The starting design is a 123-residue nanobody (VHH) directed at an anti-sigma regulatory factor, a Ser/Thr protein kinase from Streptosporangium. Every structure and effect described here comes from computation, not measurement.

Target sequence: MYEQSLPGAPASIRGAQEWIRSVASAHHPSLTKDAGEVIGELMAIAIRRTPKDGTIHLKATTSDEGLKVEIQDPGQAFEPTGTEWAQVSTLVWSARSSGNAGGHLTEVEIRAQQATPA

Starting nanobody: QVQLVESGGGLVQAGGSLRLSCAASGRTSSLNTYGWFRQAPGKERESVAAIQWVSGRTHYADSVKGRFTISRDNSKNTVYLQMNSLKPEDTAVYYCAASTEIWSPELEDFEYWGQGTQVTVSS

Predicted structure:
């Protein structure tokens, strides 16, 4: 399990991407590009929801099947509409969201195998 | 309040085709994923196909790939399942389901369910 916290500012997108690419390259090298793209989109959404001086928390969990990435922003819980998330949904096995005491949590699962077995 | 109503089920001979429809009504603006599930007598309910409403991203169970196609019609708030080359093992009650989650093919992520429509494939 890997954790990272970043300011809710645009410069943090590159930091998040470098962080997840490091995790992916160590465990699932084939997912490195997709993980970087996914976290870039997730960070962009989270930054828009984060107050000035707010912090975004990232968590990555590895398994034999792939990567689970969690992103926690301090914004109010909301129901996703799908429109903002359309790009992410094409790159992941699943994407879930919920509100909690710390704000809003988004969780995605990226798998190497599920798109290819016939 | 969300309502899902399936139609199009029936009796068909092996090798035949059926098209199921699922009309969604009520507060549908938060529904991001739709799916078809099925349950044969004595078996657990299983995933058949799923579609992400906005993107059109699909997922299919291995047992139906190449034979079944999930689709949607935005103007009618309706999801379809085109079932071709039907086999006796496709016999089941088919359920339309919907989820507020951004995207998932997993049964446990679906909150809203239709009443089901029977599909019977004779040999």
């Amino acid at each position: 399990m890997y954790e990272q916290s970043l300011p809710g500012a645009p410069a943090s997108i590159r930091g998040a991407q470098e962080w997840i690419r490091s995790v992916a390259s160590a465990h699932h090298p084939s997912l490195t590009k997709d993980a970087g793209e996914v976290i870039g989109e997730l960070m962009a959404i989270a930054i828009r929801r984060t107050p000035k001086d707010g912090t975004i928390h990232l968590k990555a969990t590895t398994s034999d099947e792939g990567l689970k990435v969690e992103i926690q922003d301090p914004g109010q819980a909301f129901e996703p509409t799908g429109t903002e998330w359309a790009q992410v949904s094409t790159l992941v096995w699943s994407a879930r969201s919920s509100g909690n005491a710390g704000g809003h949590l988004t969780e995605v699962e990226i798998r190497a195998q599920q798109a290819t077995p016939a | 309040q969300v309502q899902l109503v399936e139609s199009g089920g029936g009796l068909v001979q092996a090798g035949g085709s059926l098209r199921l429809s699922c009309a969604a009504s009520g507060r549908t603006s938060s529904l991001n994923t739709y799916g078809w599930f099925r349950q044969a007598p004595g078996k657990e309910r299983e995933s058949v196909a799923a579609i992400q409403w906005v993107s059109g991203r699909t997922h299919y169970a291995d047992s139906v790939k190449g034979r079944f196609t999930i689709s949607r019609d935005n103007s009618k708030n309706t999801v379809y399942l085109q079932m071709n080359s039907l086999k006796p093992e496709d016999t089941a009650v088919y359920y339309c389901a919907a989820s507020t989650e951004i995207w998932s093919p997993e049964l446990e992520d679906f909150e809203y369910w239709g009443q089901g429509t029977q599909v019977t494939v004779s040999s």

Residues are numbered sequentially along each chain, not by an antibody scheme. The nanobody sits across a target loop around P80, a helix carrying W85, A86 and S89, and a strand running through W93, A95 and R96. In CDR3, I102 and W103 form backbone hydrogen bonds with the target's A95, P105 and E106 lean against its W93, and E101 and D109 meet its R96. CDR2 reaches from the loop along the helix to W93, while N32 in CDR1 hydrogen-bonds to the backbone of the target's P80.

All mutations are in the nanobody. Each mutant is built on and compared with the reference, the best design so far.

Q: Is I102Y predicted to be good or bad for binding?

A: Good. In CDR3, I102 lies against the target's P80, W85, A95 and S97. Tyrosine keeps the contacts with P80 and W85 and the backbone bond to A95, but reaches toward the helix, touching A86 and S89. It also hydrogen-bonds to the backbone of G82 and A86. The likely advantage is a ring that covers nonpolar surface while its hydroxyl ties into the target's main chain. This mutant becomes the reference.

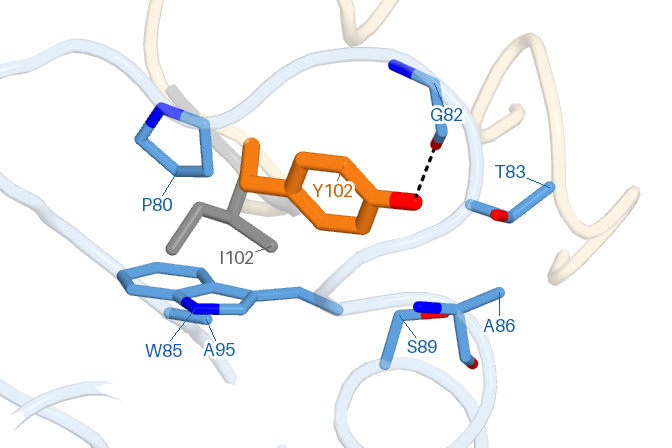
I102Y near target residues P80, G82, W85 and A86, with the old side chain gray, the new one orange and the target's residues blue. The close-ups each come from a single predicted structure, whose polar contacts are dashed; some don't hold up in repeat predictions, and the text doesn't count them.

Q: Is predicted binding gained or reduced with E101W+Y102I?

A: Greatly reduced, and the model finds no reliable way to dock the mutant. In the reference, E101 rests against the target's R96 and hydrogen-bonds to the S97 backbone. This pair puts a bulky indole there and also removes the tyrosine that bonds to G82 and A86. Returning to isoleucine plausibly costs something, but the two effects cannot be separated. Both mutations are dropped.

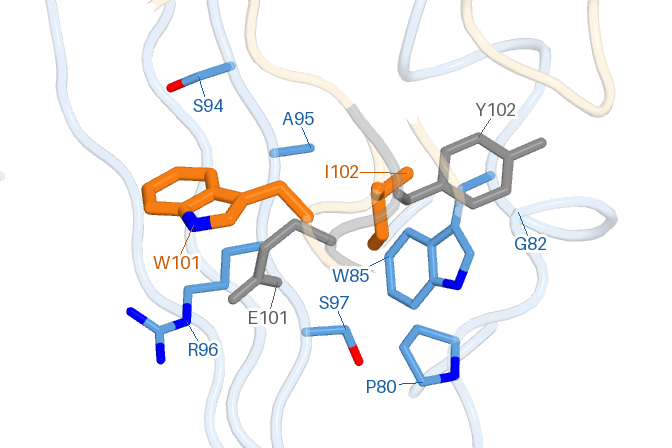
E101W+Y102I, with target residues including P80, W85, R96 and S97.

Q: Does E106Y make this nanobody a weaker binder in the model?

A: No, predicted binding is about unchanged. In the reference, E106 of CDR3 touches and hydrogen-bonds to the target's W93 and forms a salt bridge with its R111. Tyrosine keeps the W93 interactions, hydrogen-bonds to the target's R111 and E109, and lies against R96, E109 and P117. The broader contact may simply offset the lost charge pair. The reference keeps E106.

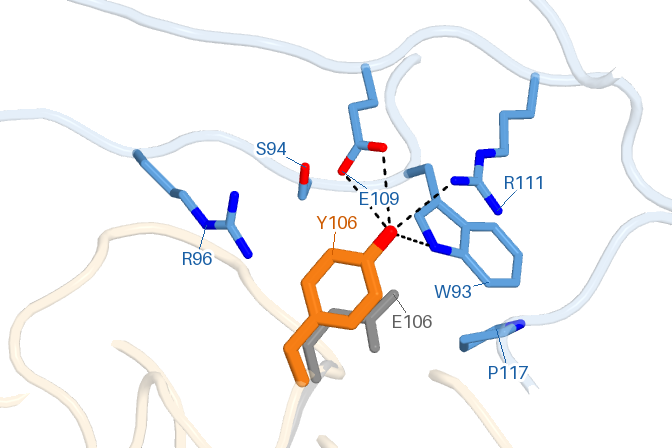
E106Y among target residues W93, R96, E109, R111 and P117.

Q: Is E101M worth synthesizing if my goal is tighter binding?

A: No, it is predicted to bind far worse, with no dependable placement on the target. Methionine gives up the glutamate's hydrogen bond to the target's S97 backbone and its negative charge beside R96. A long, flexible side chain may offer little to steady this part of CDR3 in return, though there are no new contacts to check that against. It is not kept.

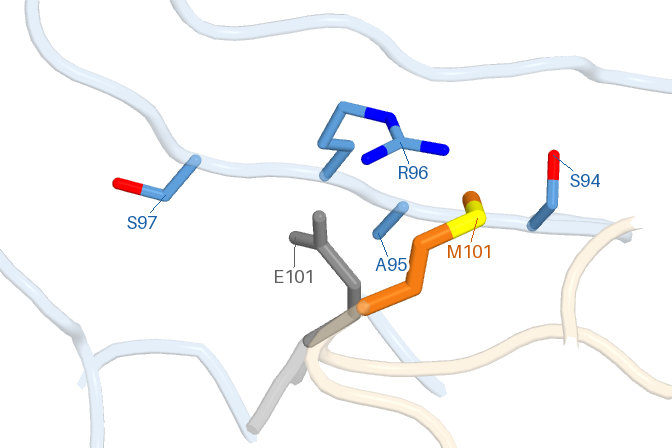
E101M beside target residues S94, A95, R96 and S97.

Q: Quick sanity check on R57L+E101F: predicted gain, loss, or wash?

A: Loss. R57 in CDR2 hydrogen-bonds to the backbone of the target's S89 and V92. Leucine cannot do that, and instead touches S89, T116 and P117. F101 stays against the target's R96 but lacks the bond to S97. Elsewhere, the nanobody's S55 loses its contact with A86 and its hydrogen bond to S89, and W103 loses touch with S94. This suggests a looser hold on the helix, although neither mutation can be blamed alone. The reference stands.

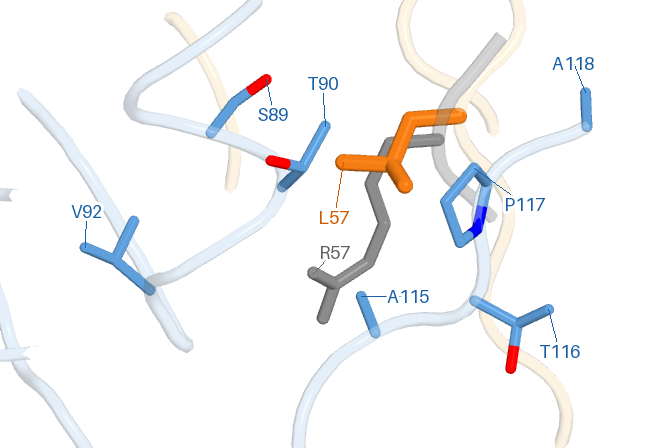
R57L with target residues including S89, V92, T116 and P117.

Q: Is Y102F expected to be good or bad for binding?

A: Very bad, leaving the model unsure where the nanobody sits. Phenylalanine keeps the ring that lies against the target's P80 and W85 and removes only the hydroxyl, the presumed partner of the G82 and A86 backbone. That points to the hydroxyl as central to what tyrosine offers. The starting isoleucine docks without one, however, so side-chain shape probably matters too. Y102 stays.

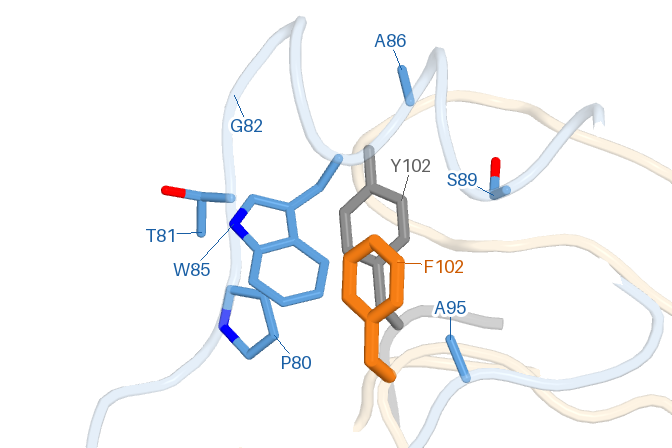
Y102F with target residues including P80, G82, W85 and A86.

Q: Is modelled binding gained or reduced with Y102V?

A: Sharply reduced, and no trustworthy complex emerges. Valine is branched like the original isoleucine but one carbon smaller. It is probably too short to span the target's P80, W85 and helix as tyrosine does, and its side chain cannot hydrogen-bond to G82 or A86. The reference is unchanged.

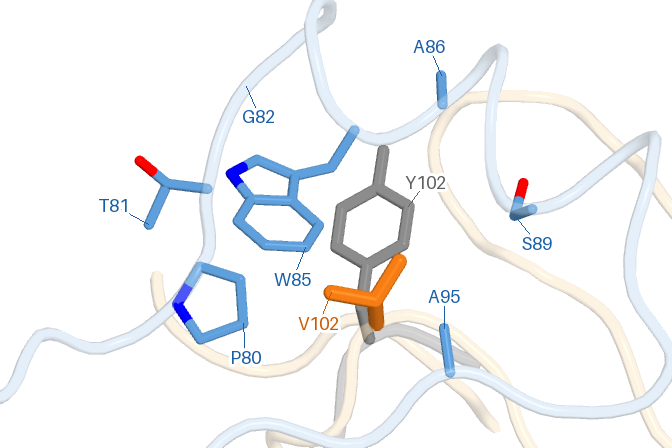
Y102V with target residues including P80, W85, A86 and S89.

Q: Does N32D+V54S make the nanobody a weaker predicted binder?

A: Yes, much weaker, with its position on the target left uncertain. Both residues face the same target loop in the reference: N32 in CDR1 bonds to the P80 backbone, and V54 in CDR2 rests on G82 and T83. Aspartate lacks the amide that can donate a hydrogen bond to a backbone carbonyl, and serine offers less nonpolar surface than valine. Either change could be responsible, and neither is kept.

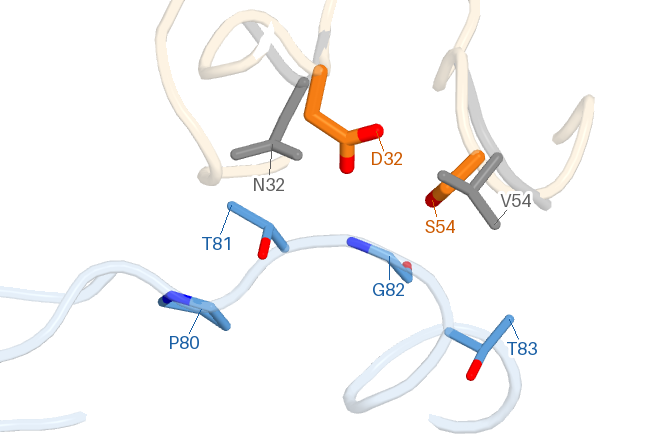
N32D+V54S laid onto the earlier design's pose, beside target residues P80, T81, G82 and T83.

Q: If I want tighter binding, is S29I+T100N worth making?

A: Probably not; predicted binding looks unchanged. Position 29 in CDR1 only grazes the target's T81, whether as serine or isoleucine. Position 100 in CDR3 likewise just brushes the target's E79, as threonine or asparagine. Both seem too peripheral for these swaps to matter, and the reference stays as it is.

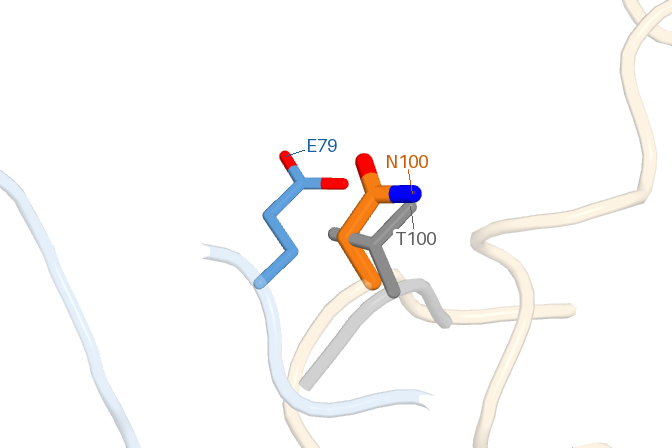
T100N next to target residue E79.

Q: A quick check on S30T: does the model call it a gain, a loss, or a wash?

A: A wash. S30 in CDR1 has no consistent contact with the target, and threonine makes only a glancing one with the target's T81. An extra methyl group at the rim apparently adds too little to count. It is not carried forward.

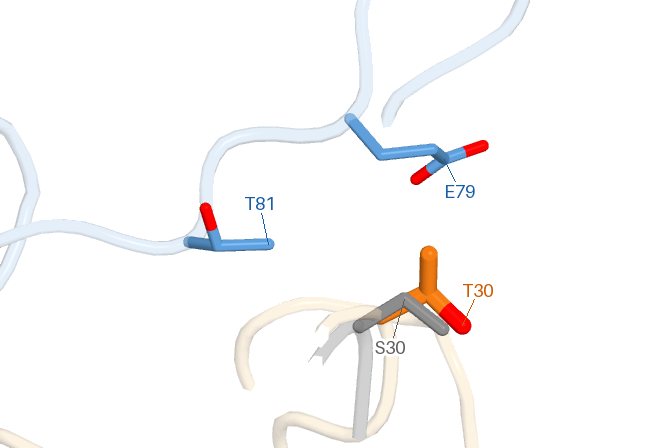
S30T near target residues E79 and T81.

Q: Good or bad for predicted binding: S104H?

A: Bad by a wide margin, and the model cannot settle on a bound arrangement. S104 makes only faint contact with the target's W93, S94 and R96, but it sits between W103 and P105, which both engage the target's strand. An imidazole ring may crowd that space or distort CDR3. A residue with little contact of its own can still be hard to replace. S104 is retained.

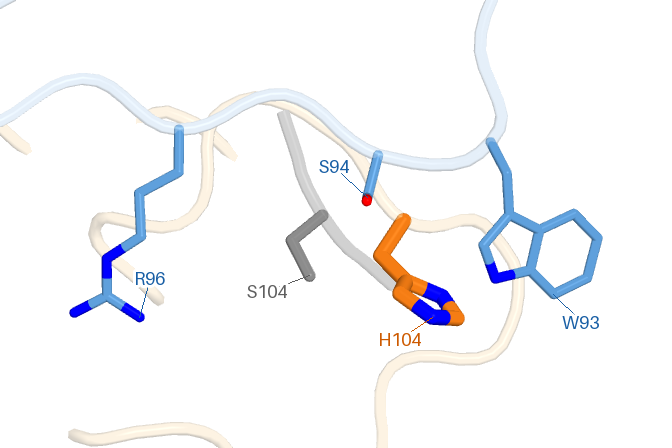
S104H beside target residues W93, S94 and R96.

Q: With Y102R+E106K, is binding expected to be gained or reduced?

A: Heavily reduced, with no credible docking. Arginine replaces the ring that fits against the target's P80 and W85. Lysine reverses the charge that pairs with the target's R111, probably turning attraction into repulsion. Both changes are plausible causes, and this mutant cannot tell them apart. Both are discarded.

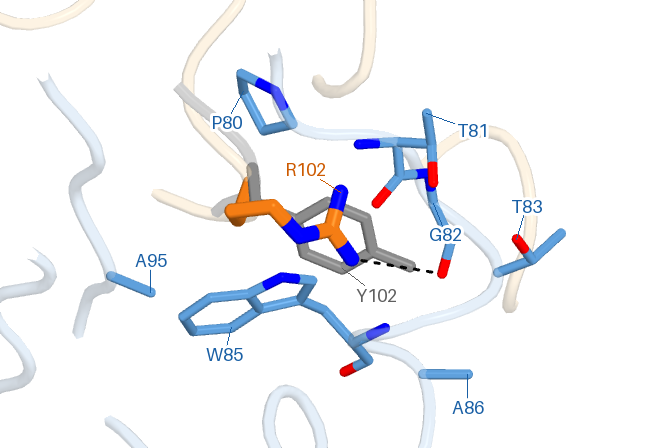
Y102R with target residues including P80, G82, W85 and A86.

Q: Does E106H weaken binding in the prediction?

A: Yes, severely, and the nanobody has no well-defined placement. Histidine removes the salt bridge to the target's R111, but so does tyrosine, which is tolerated, so lost charge cannot be the whole explanation. Glutamate and tyrosine each offer oxygen and interact with both W93 and R111 of the target. Histidine may lack the reach or bonding geometry to do the same. The reference keeps E106.

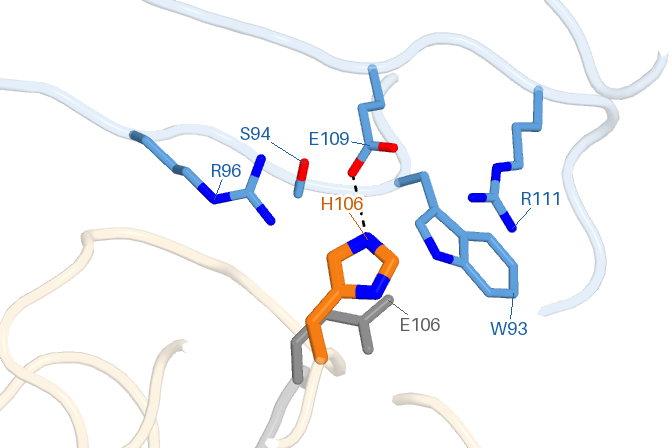
E106H among target residues W93, R96, E109 and R111.

Q: Is E101I worth synthesizing for tighter binding?

A: Yes, likely worth it, since it is predicted to bind better. Isoleucine stays against the target's R96 while giving up the glutamate's hydrogen bond to S97, so that bond and the negative charge are both dispensable. The contacts alone do not explain the gain. Because methionine does so poorly here, being nonpolar is not enough; a compact, β-branched side chain may steady CDR3 or fit the arginine's aliphatic stem better. This mutant, carrying I101 and Y102, becomes the reference.

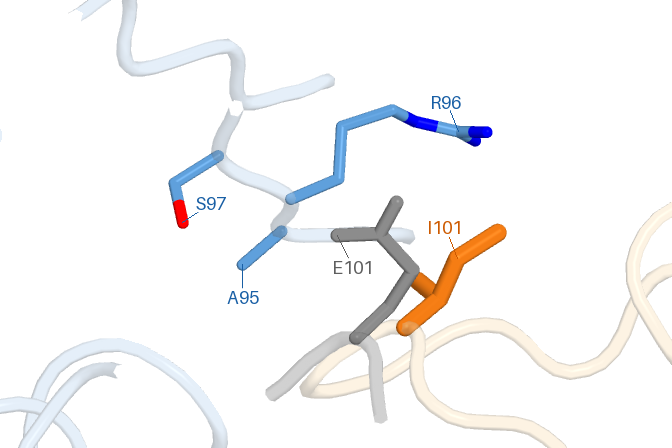
E101I beside target residues A95, R96 and S97.

Q: Sanity check on Y102M: computed gain, loss, or wash?

A: A large loss, with no convincing bound structure. In the current reference, Y102 lies against the target's P80, W85 and S89 and still hydrogen-bonds to the backbone of G82 and A86. Methionine has length but neither a flat ring nor a hydroxyl, so it presumably cannot reproduce that fit. Y102 stays.

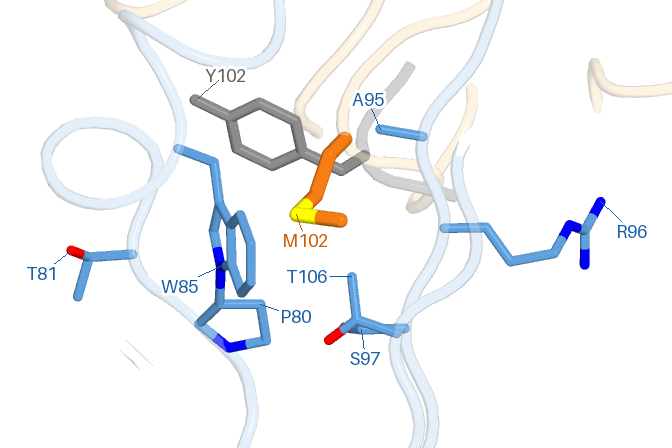
Y102M with target residues including P80, T81, W85 and A95.

Q: Is V54F+R57H good or bad for modelled binding?

A: Good. Both mutations are in CDR2. F54 rests on the target's G82 as valine does, and a glycine may leave room for a ring to lie close to the backbone. H57 keeps arginine's contact and backbone hydrogen bond with the target's S89, gives up the bond to V92, and adds contact with T90. In CDR3, Y102 now also touches the target's T81, and W103 touches V92. The nanobody seems to seat more snugly, though the credit belongs to the pair. Both mutations are carried forward.

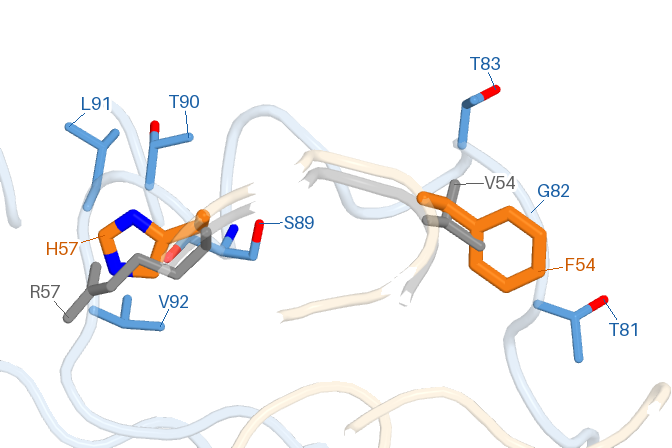
V54F+R57H with target residues including G82, S89, T90 and V92.

The best design overall is V54F+R57H+E101I+I102Y. It is predicted to bind far better than the starting nanobody, and its interface is modelled with confidence.

Final nanobody: QVQLVESGGGLVQAGGSLRLSCAASGRTSSLNTYGWFRQAPGKERESVAAIQWFSGHTHYADSVKGRFTISRDNSKNTVYLQMNSLKPEDTAVYYCAASTIYWSPELEDFEYWGQGTQVTVSS

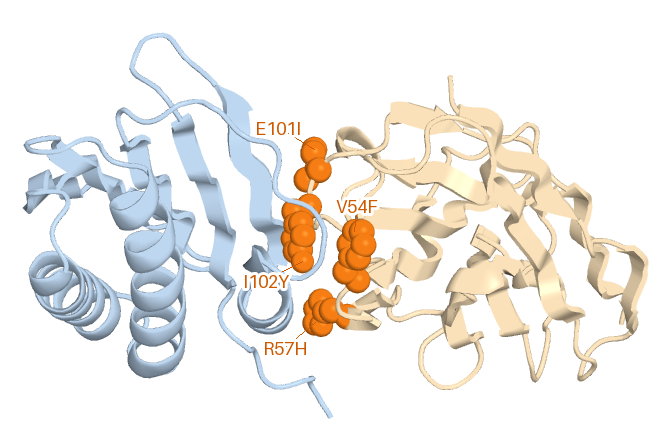
The whole final complex, with the target pale blue, the binder pale orange and the side chains that differ from the start shown as orange spheres.

For this target, the predictions favor a CDR3 that bridges the loop, helix and strand. The clearest preference is for tyrosine at binder position 102, lying against the target's P80 and W85 and bonding to the backbone of G82 and A86. Position 101 does best with a compact, branched isoleucine against the target's R96. Position 106 takes glutamate or tyrosine, both able to engage the target's W93 and R111. The binder's W103, P105 and D109 also hold the strand, and S55 and H59 contact the helix and W93, though none of these is tested by mutation.

In CDR2, the predictions favor F54 together with H57, an aromatic ring over the target's G82 and a hydrogen-bonding side chain at its S89. The swaps tried at the rim, at binder positions 29, 30 and 100, make little difference. The predictions argue against phenylalanine, valine or methionine at 102, methionine at 101, and histidine at 104 or 106. They also disfavor E101W+Y102I, R57L+E101F, N32D+V54S and Y102R+E106K, each judged only as a pair.